Mutating a nanobody against a bacterial XRE family regulator

The target is a putative transcriptional regulator of the XRE family, from bacteria.

Target sequence: MMAYANKAFDAFTVKLGRKIQELREAKGYSQEKLAYLSDLDRVSIGYIEQGRRSPKLSTLFVLAKQLDVSVADFFTGL

Starting nanobody, numbered sequentially along the chain: EVQLVESGGGVVQPGGSLRLSCVASRITVSDSIMAWYRQTPGNQRDWLATIMPSGTKNYADSVKGRFTVSRDNAKNTVYLQMNSLRPEDTALYYCRDLLHDYWGQGTLVTVSS

All structures and effects described here come from computer predictions, and none was measured.

Design 1 made N58R+L99V, and predicted affinity fell sharply relative to the template (the best design so far, here the starting nanobody). The binder's Asn58 in CDR2 had rested on target Lys27, while its Leu99 in CDR3 had touched Leu23, Asp73 and Thr76 and formed a backbone hydrogen bond to Lys19. The variant could not be placed reliably. Valine's shorter reach or arginine's charge beside a lysine could be responsible.

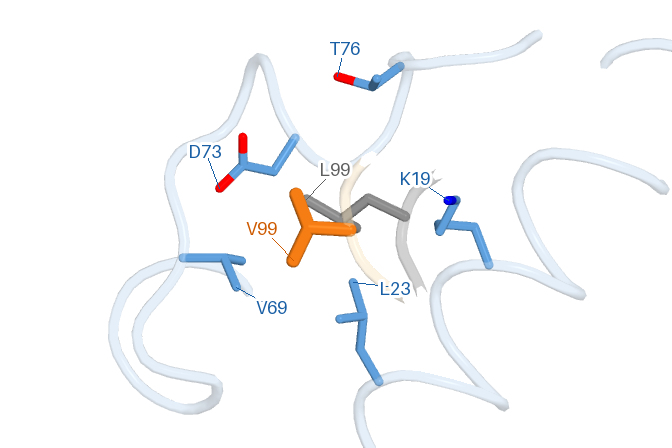
L99V near target Lys19, Leu23, Asp73 and Thr76, with the old side chain gray, the new one orange and target residues blue. Dashes in these pictures mark polar contacts in a single prediction; the text goes by what most predictions agree on, which may be fewer bonds.

Design 2, bearing N58H+L98D, was predicted to stick much less well than the template. No dependable pose emerged. Besides altering the contact with Lys27, it replaced the binder's Leu98, which had lain against target Leu23, with a carboxylate that would be costly to bury.

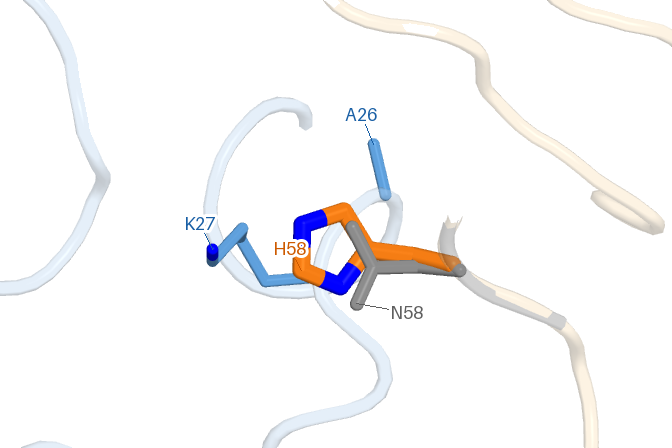
N58H overlaid on the template's pose, by target Ala26 and Lys27.

Under M52L+R96S, design 3 had a weaker modelled interface. The binder's Met52 had leaned on target Asp68, whereas leucine only grazed Ala26 and Lys27. Serine gave up the salt bridge from Arg96 to target Glu22. The nanobody shifted, losing the hydrogen bond from its Thr50 to the backbone of target Ala26, and new contacts, including a salt bridge from its Asp101 to Lys19, apparently did not compensate.

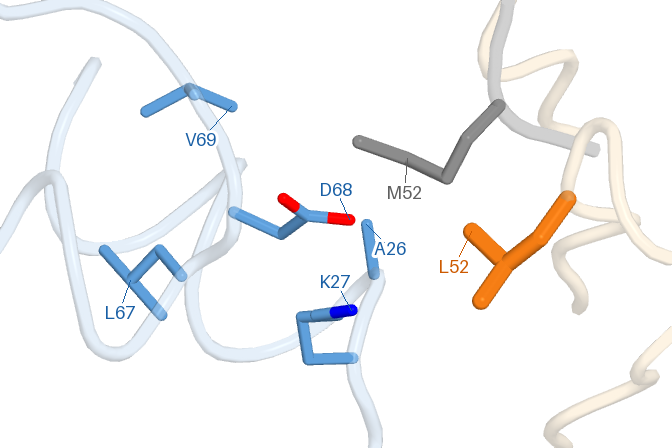
M52L near target Ala26, Lys27 and Asp68.

Predicted affinity went up for design 4, T56S+H100R, which became the template. Neither threonine nor serine at CDR2 position 56 made a lasting contact, and Arg100 in CDR3 only brushed target Thr76, where histidine had packed. The contacts do not explain the gain.

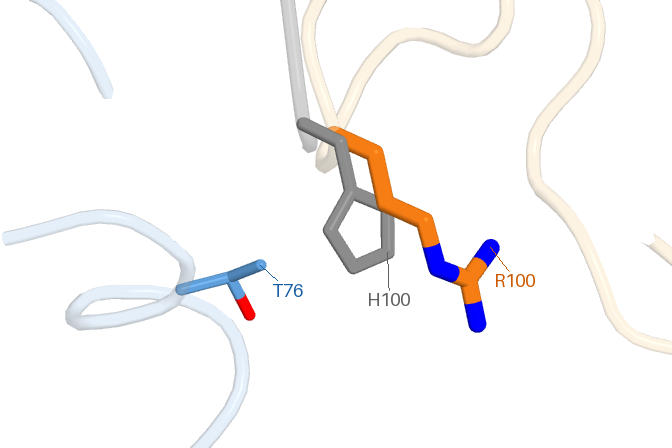
H100R beside target Thr76.

With T50Y+R100G in design 5, computed affinity decreased greatly, and the binding mode was uncertain. The binder's Thr50 had both packed on target Ala26 and hydrogen bonded to its backbone, a close fit that may leave no room for a ring. Glycine could also have loosened CDR3.

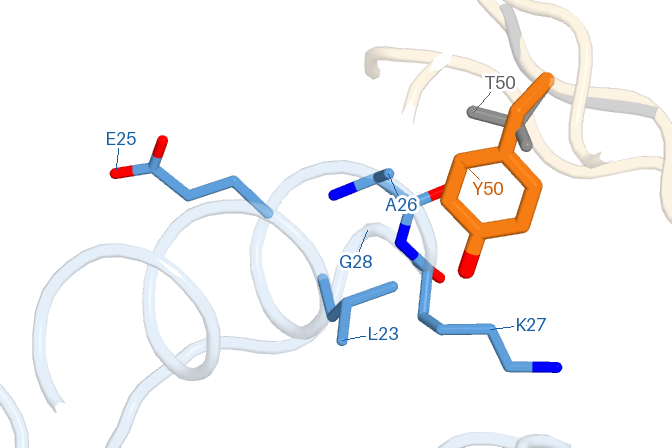
T50Y overlaid on the template's pose, near target Ala26, Lys27 and Gly28.

Design 6 carried L98Q+R100Y and was expected to bind far worse than the template. It too lacked a trustworthy pose. Glutamine put a polar amide where leucine had met the greasy target Leu23, though the tyrosine replacing arginine near Thr76 may share the blame.

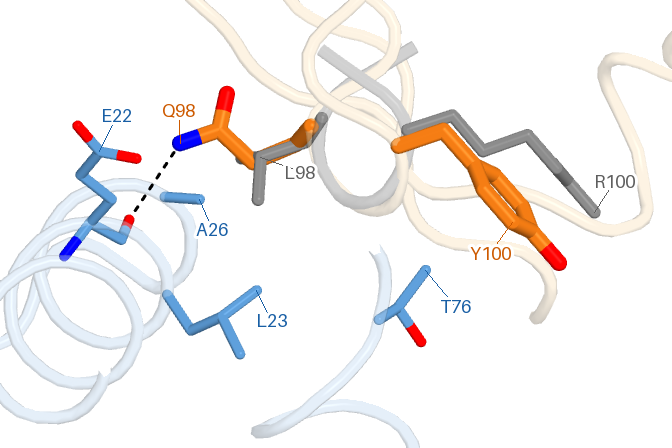
L98Q and R100Y with target Glu22, Leu23, Ala26 and Thr76.

S54L+R96W made the predicted interface of design 7 much weaker. The binder's Ser54 in CDR2 had lightly touched target Asp68, and leucine found no stable partner. Trp96 still lay against Glu22 but could not form a salt bridge, suggesting that bulk is a poor substitute for charge there.

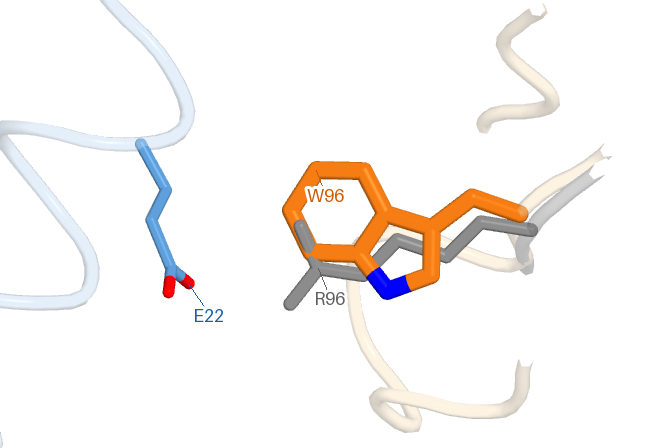
R96W beside target Glu22.

For design 8, T50K+L98I, predicted affinity dropped steeply. There was no reliable pose to inspect. A long, charged lysine seems ill suited to threonine's snug place against target Ala26, but the effect of isoleucine near Leu23 could not be separated from it.

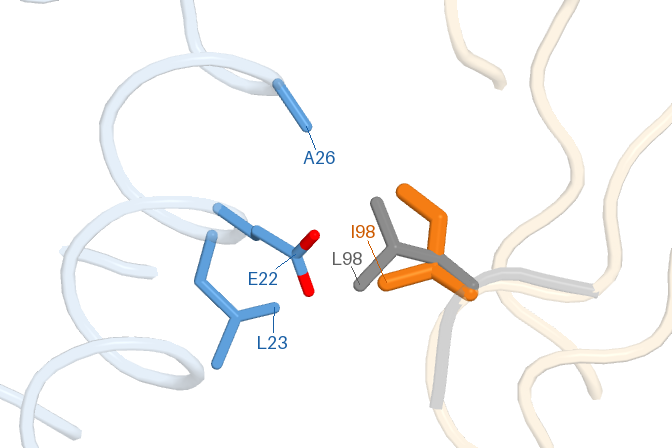
L98I overlaid on the template's pose, by target Glu22, Leu23 and Ala26.

Modelled affinity after T50N+L98I, design 9, was also far below the template's. Asn50 kept both of threonine's interactions with target Ala26, and Ile98 traded packing on Leu23 for a backbone hydrogen bond to Lys19. However, the pose moved, and the binder's framework Trp47 came away from Glu25, Ala26 and Gly28. Keeping the hydrogen bond at position 50 was not enough.

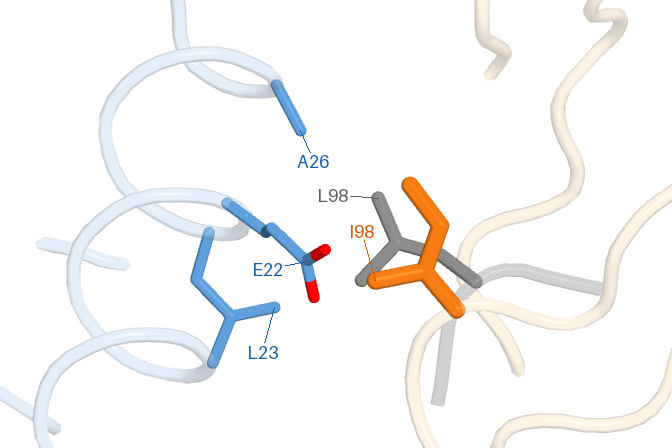
L98I near target Glu22, Leu23 and Ala26.

Design 10, with S54I+L98K, was predicted to hold the target much more poorly, and its placement was unresolved. It put a hydrophobic group near the acidic target Asp68 and a charge near the hydrophobic Leu23, both plausible mismatches.

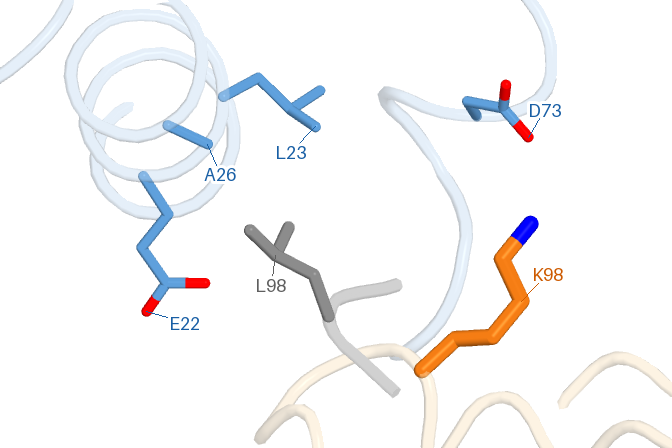
L98K with target Glu22, Leu23, Ala26 and Asp73.

Under T50I+L99T, the computed interface of design 11 weakened greatly. No convincing complex was found. Isoleucine lacks the hydroxyl that Thr50 offered target Ala26, and threonine is shorter and more polar than the leucine that had spanned Leu23, Asp73 and Thr76.

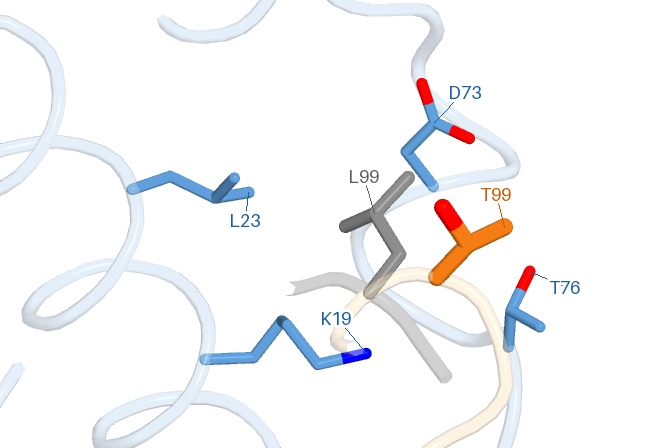
L99T among target Lys19, Leu23, Asp73 and Thr76.

Predicted affinity rose for design 12, P53R+L98I, and it took over as the template. The binder's Pro53 in CDR2 had made no consistent contact, whereas arginine reached target Asp73 and formed a salt bridge. Ile98 only skimmed Leu23 and Ala26. Elsewhere in the binder, Met52 picked up Lys27 and Trp47 lost Glu25. The new charge pair is the likeliest source of the gain, although it was not tested alone. Since isoleucine was tolerated here, the losses in designs 8 and 9 probably owed more to position 50.

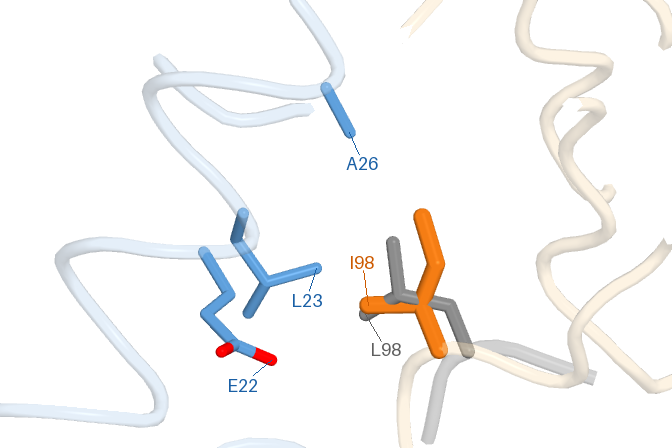
L98I alongside target Glu22, Leu23 and Ala26.

Following R96L+L99A in design 13, computed affinity decreased. Leu96 lost the salt bridge to target Glu22. Ala99 kept the backbone hydrogen bond to Lys19, which needs no particular side chain, and still touched Asp73, but no longer reached Leu23 or Thr76. A new contact between the binder's Ile33 and target Val69 seemingly fell short of covering these losses.

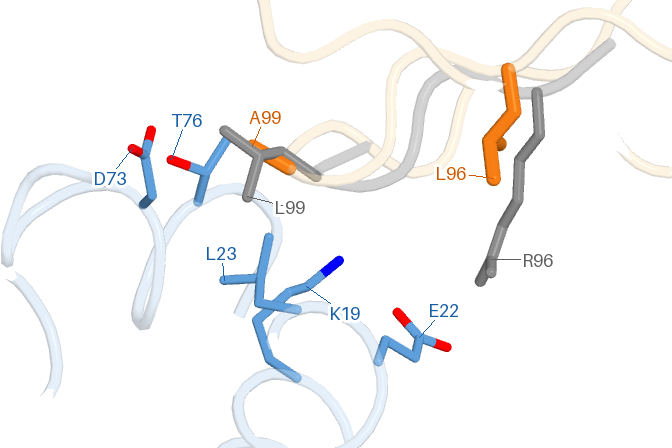
L99A and R96L with target Lys19, Glu22, Leu23, Asp73 and Thr76.

Design 14, bearing T50I+R53K, was predicted to stick far worse than the template. Lys53 preserved the salt bridge to target Asp73. Ile50 still packed on Ala26 but could not hydrogen bond to it, and the binder lost its contacts with Lys27 and Gly28. That points toward position 50, even though its neighbor Asn58 gained a hydrogen bond to Ala26.

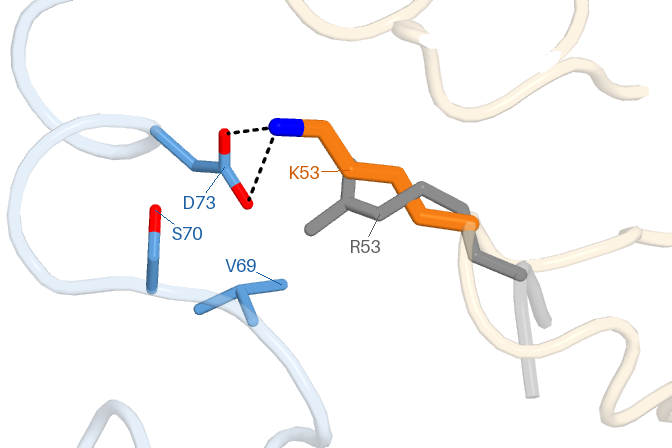
R53K near target Val69, Ser70 and Asp73.

Under I33V+M52K, the modelled interface of design 15 was about as strong as before, so the template stayed. In CDR1, Ile33 had grazed target Leu23 and Val69, and valine settled against Leu23. Lys52 kept methionine's contact with Asp68 and added a hydrogen bond to the backbone of Leu67, but brought its positive charge close to Lys27. Gains and costs may have cancelled.

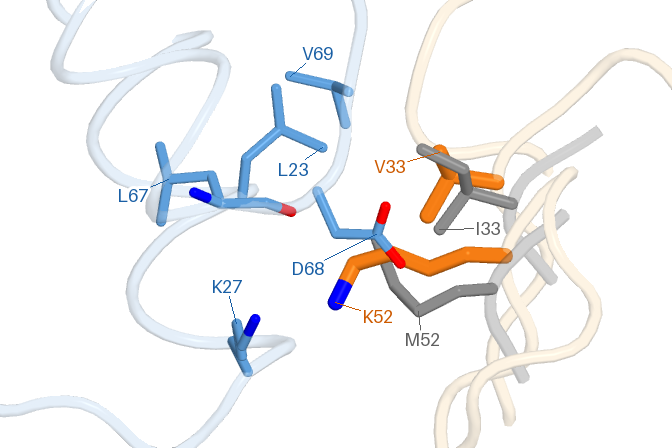
M52K and I33V with target Leu23, Lys27, Leu67, Asp68 and Val69.

Predicted affinity for design 16, I33L+T50V, went down a long way. Valine is nearly threonine's shape and still packed on target Ala26, but without the hydrogen bond, which suggests the hydroxyl matters. Leu33 met Val69, while the binder's Met52 left Lys27 and its Leu99 left Leu23, so the CDR1 mutation may have contributed too.

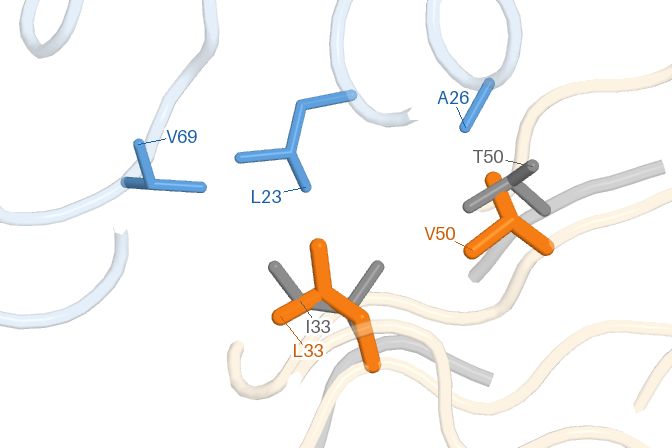
T50V and I33L near target Leu23, Ala26 and Val69.

With R53Y+S54Y in design 17, expected affinity decreased. Tyr53 packed on target Asp73 and hydrogen bonded to it, replacing the salt bridge with a neutral interaction. In this template the binder's Ser54 had hydrogen bonded to Asp68, and Tyr54 made no persistent contact. Both aspartates thus seem to have been served less well.

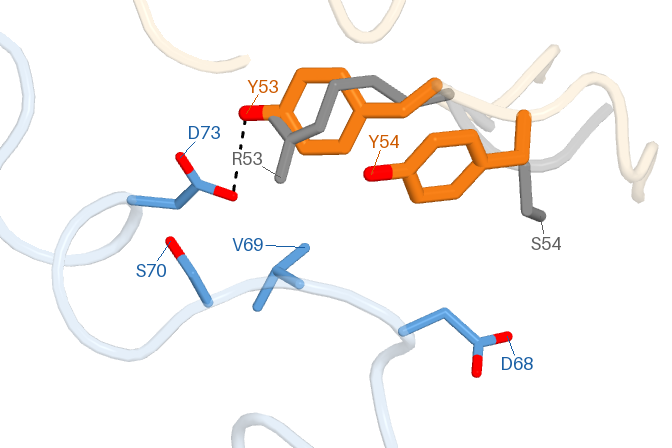
R53Y and S54Y near target Asp68, Val69, Ser70 and Asp73.

Design 18 carried I33F+R96L and was predicted to bind much worse than the template. Phe33 packed on target Leu23 and Val69, but the binder's Leu99 lost Leu23, and its Met52 and Ser54 both lost Asp68, perhaps displaced by the ring. Leu96 touched Glu22 without pairing with its charge. New framework contacts with Glu25 did not rescue the design.

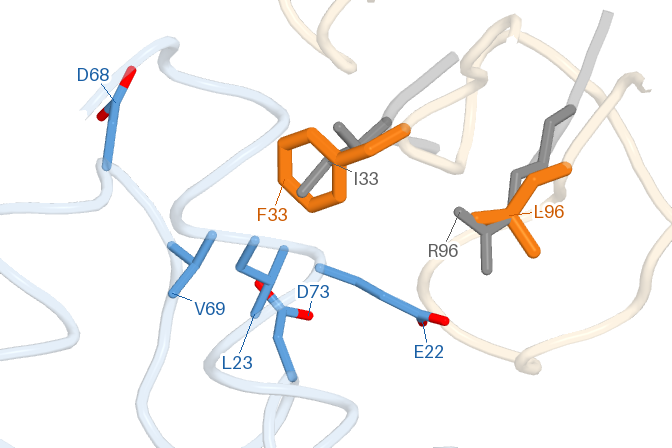
I33F and R96L with target Glu22, Leu23, Asp68, Val69 and Asp73.

Under I98L+L99F, the predicted interface of design 19 became far weaker. The restored Leu98 packed on target Leu23 and Ala26 more fully than isoleucine had. Phe99 kept the backbone bond to Lys19 and the contacts with Asp73 and Thr76, but missed Leu23. Leucine at 98 had served in earlier templates, so the rigid ring at 99 is the stronger suspect.

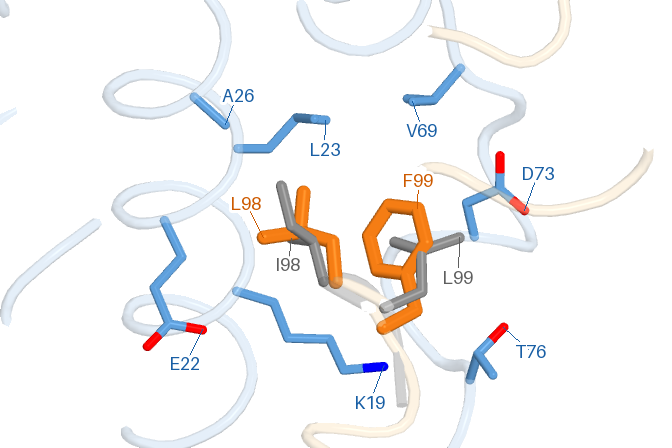
L99F and I98L among target Lys19, Leu23, Ala26, Asp73 and Thr76.

The best overall was design 12, carrying P53R+T56S+L98I+H100R. It had a confidently modelled interface and was predicted to bind far better than the starting nanobody.

Final sequence: EVQLVESGGGVVQPGGSLRLSCVASRITVSDSIMAWYRQTPGNQRDWLATIMRSGSKNYADSVKGRFTVSRDNAKNTVYLQMNSLRPEDTALYYCRDILRDYWGQGTLVTVSS

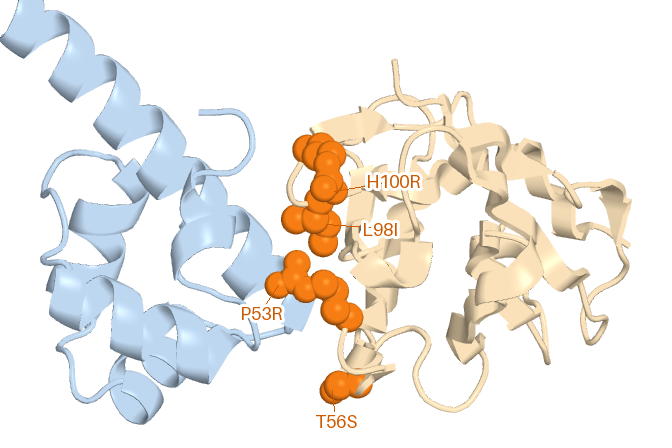
The final complex, with the target pale blue, the binder pale orange and side chains differing from the start as orange spheres.

The predictions favor a binder that meets the target's acidic residues with positive charges: Arg96 for Glu22 and Arg53 for Asp73. They favor a small hydrogen bonding side chain, Ser54, at target Asp68, and Thr50 against Ala26 and its backbone, with the binder's Trp47, Met52 and Asn58 covering the stretch from Ala26 to Gly28. Around target Leu23 they favor medium aliphatic side chains, namely leucine at binder position 99 and isoleucine or leucine at 98. Valine at 33 and lysine at 52 were tolerated together, while Ser56 and Arg100 helped as a pair for reasons that remain unclear.

Since every mutation came with a partner, the cautions are inferences. The predictions argue against replacing Thr50 or Leu99, removing the charge at 96 or 53, putting polar or charged groups at 98, and placing bulky side chains at 54. The binder's Asp101 remained close to the like charge of target Glu22, a possible liability that was never tested.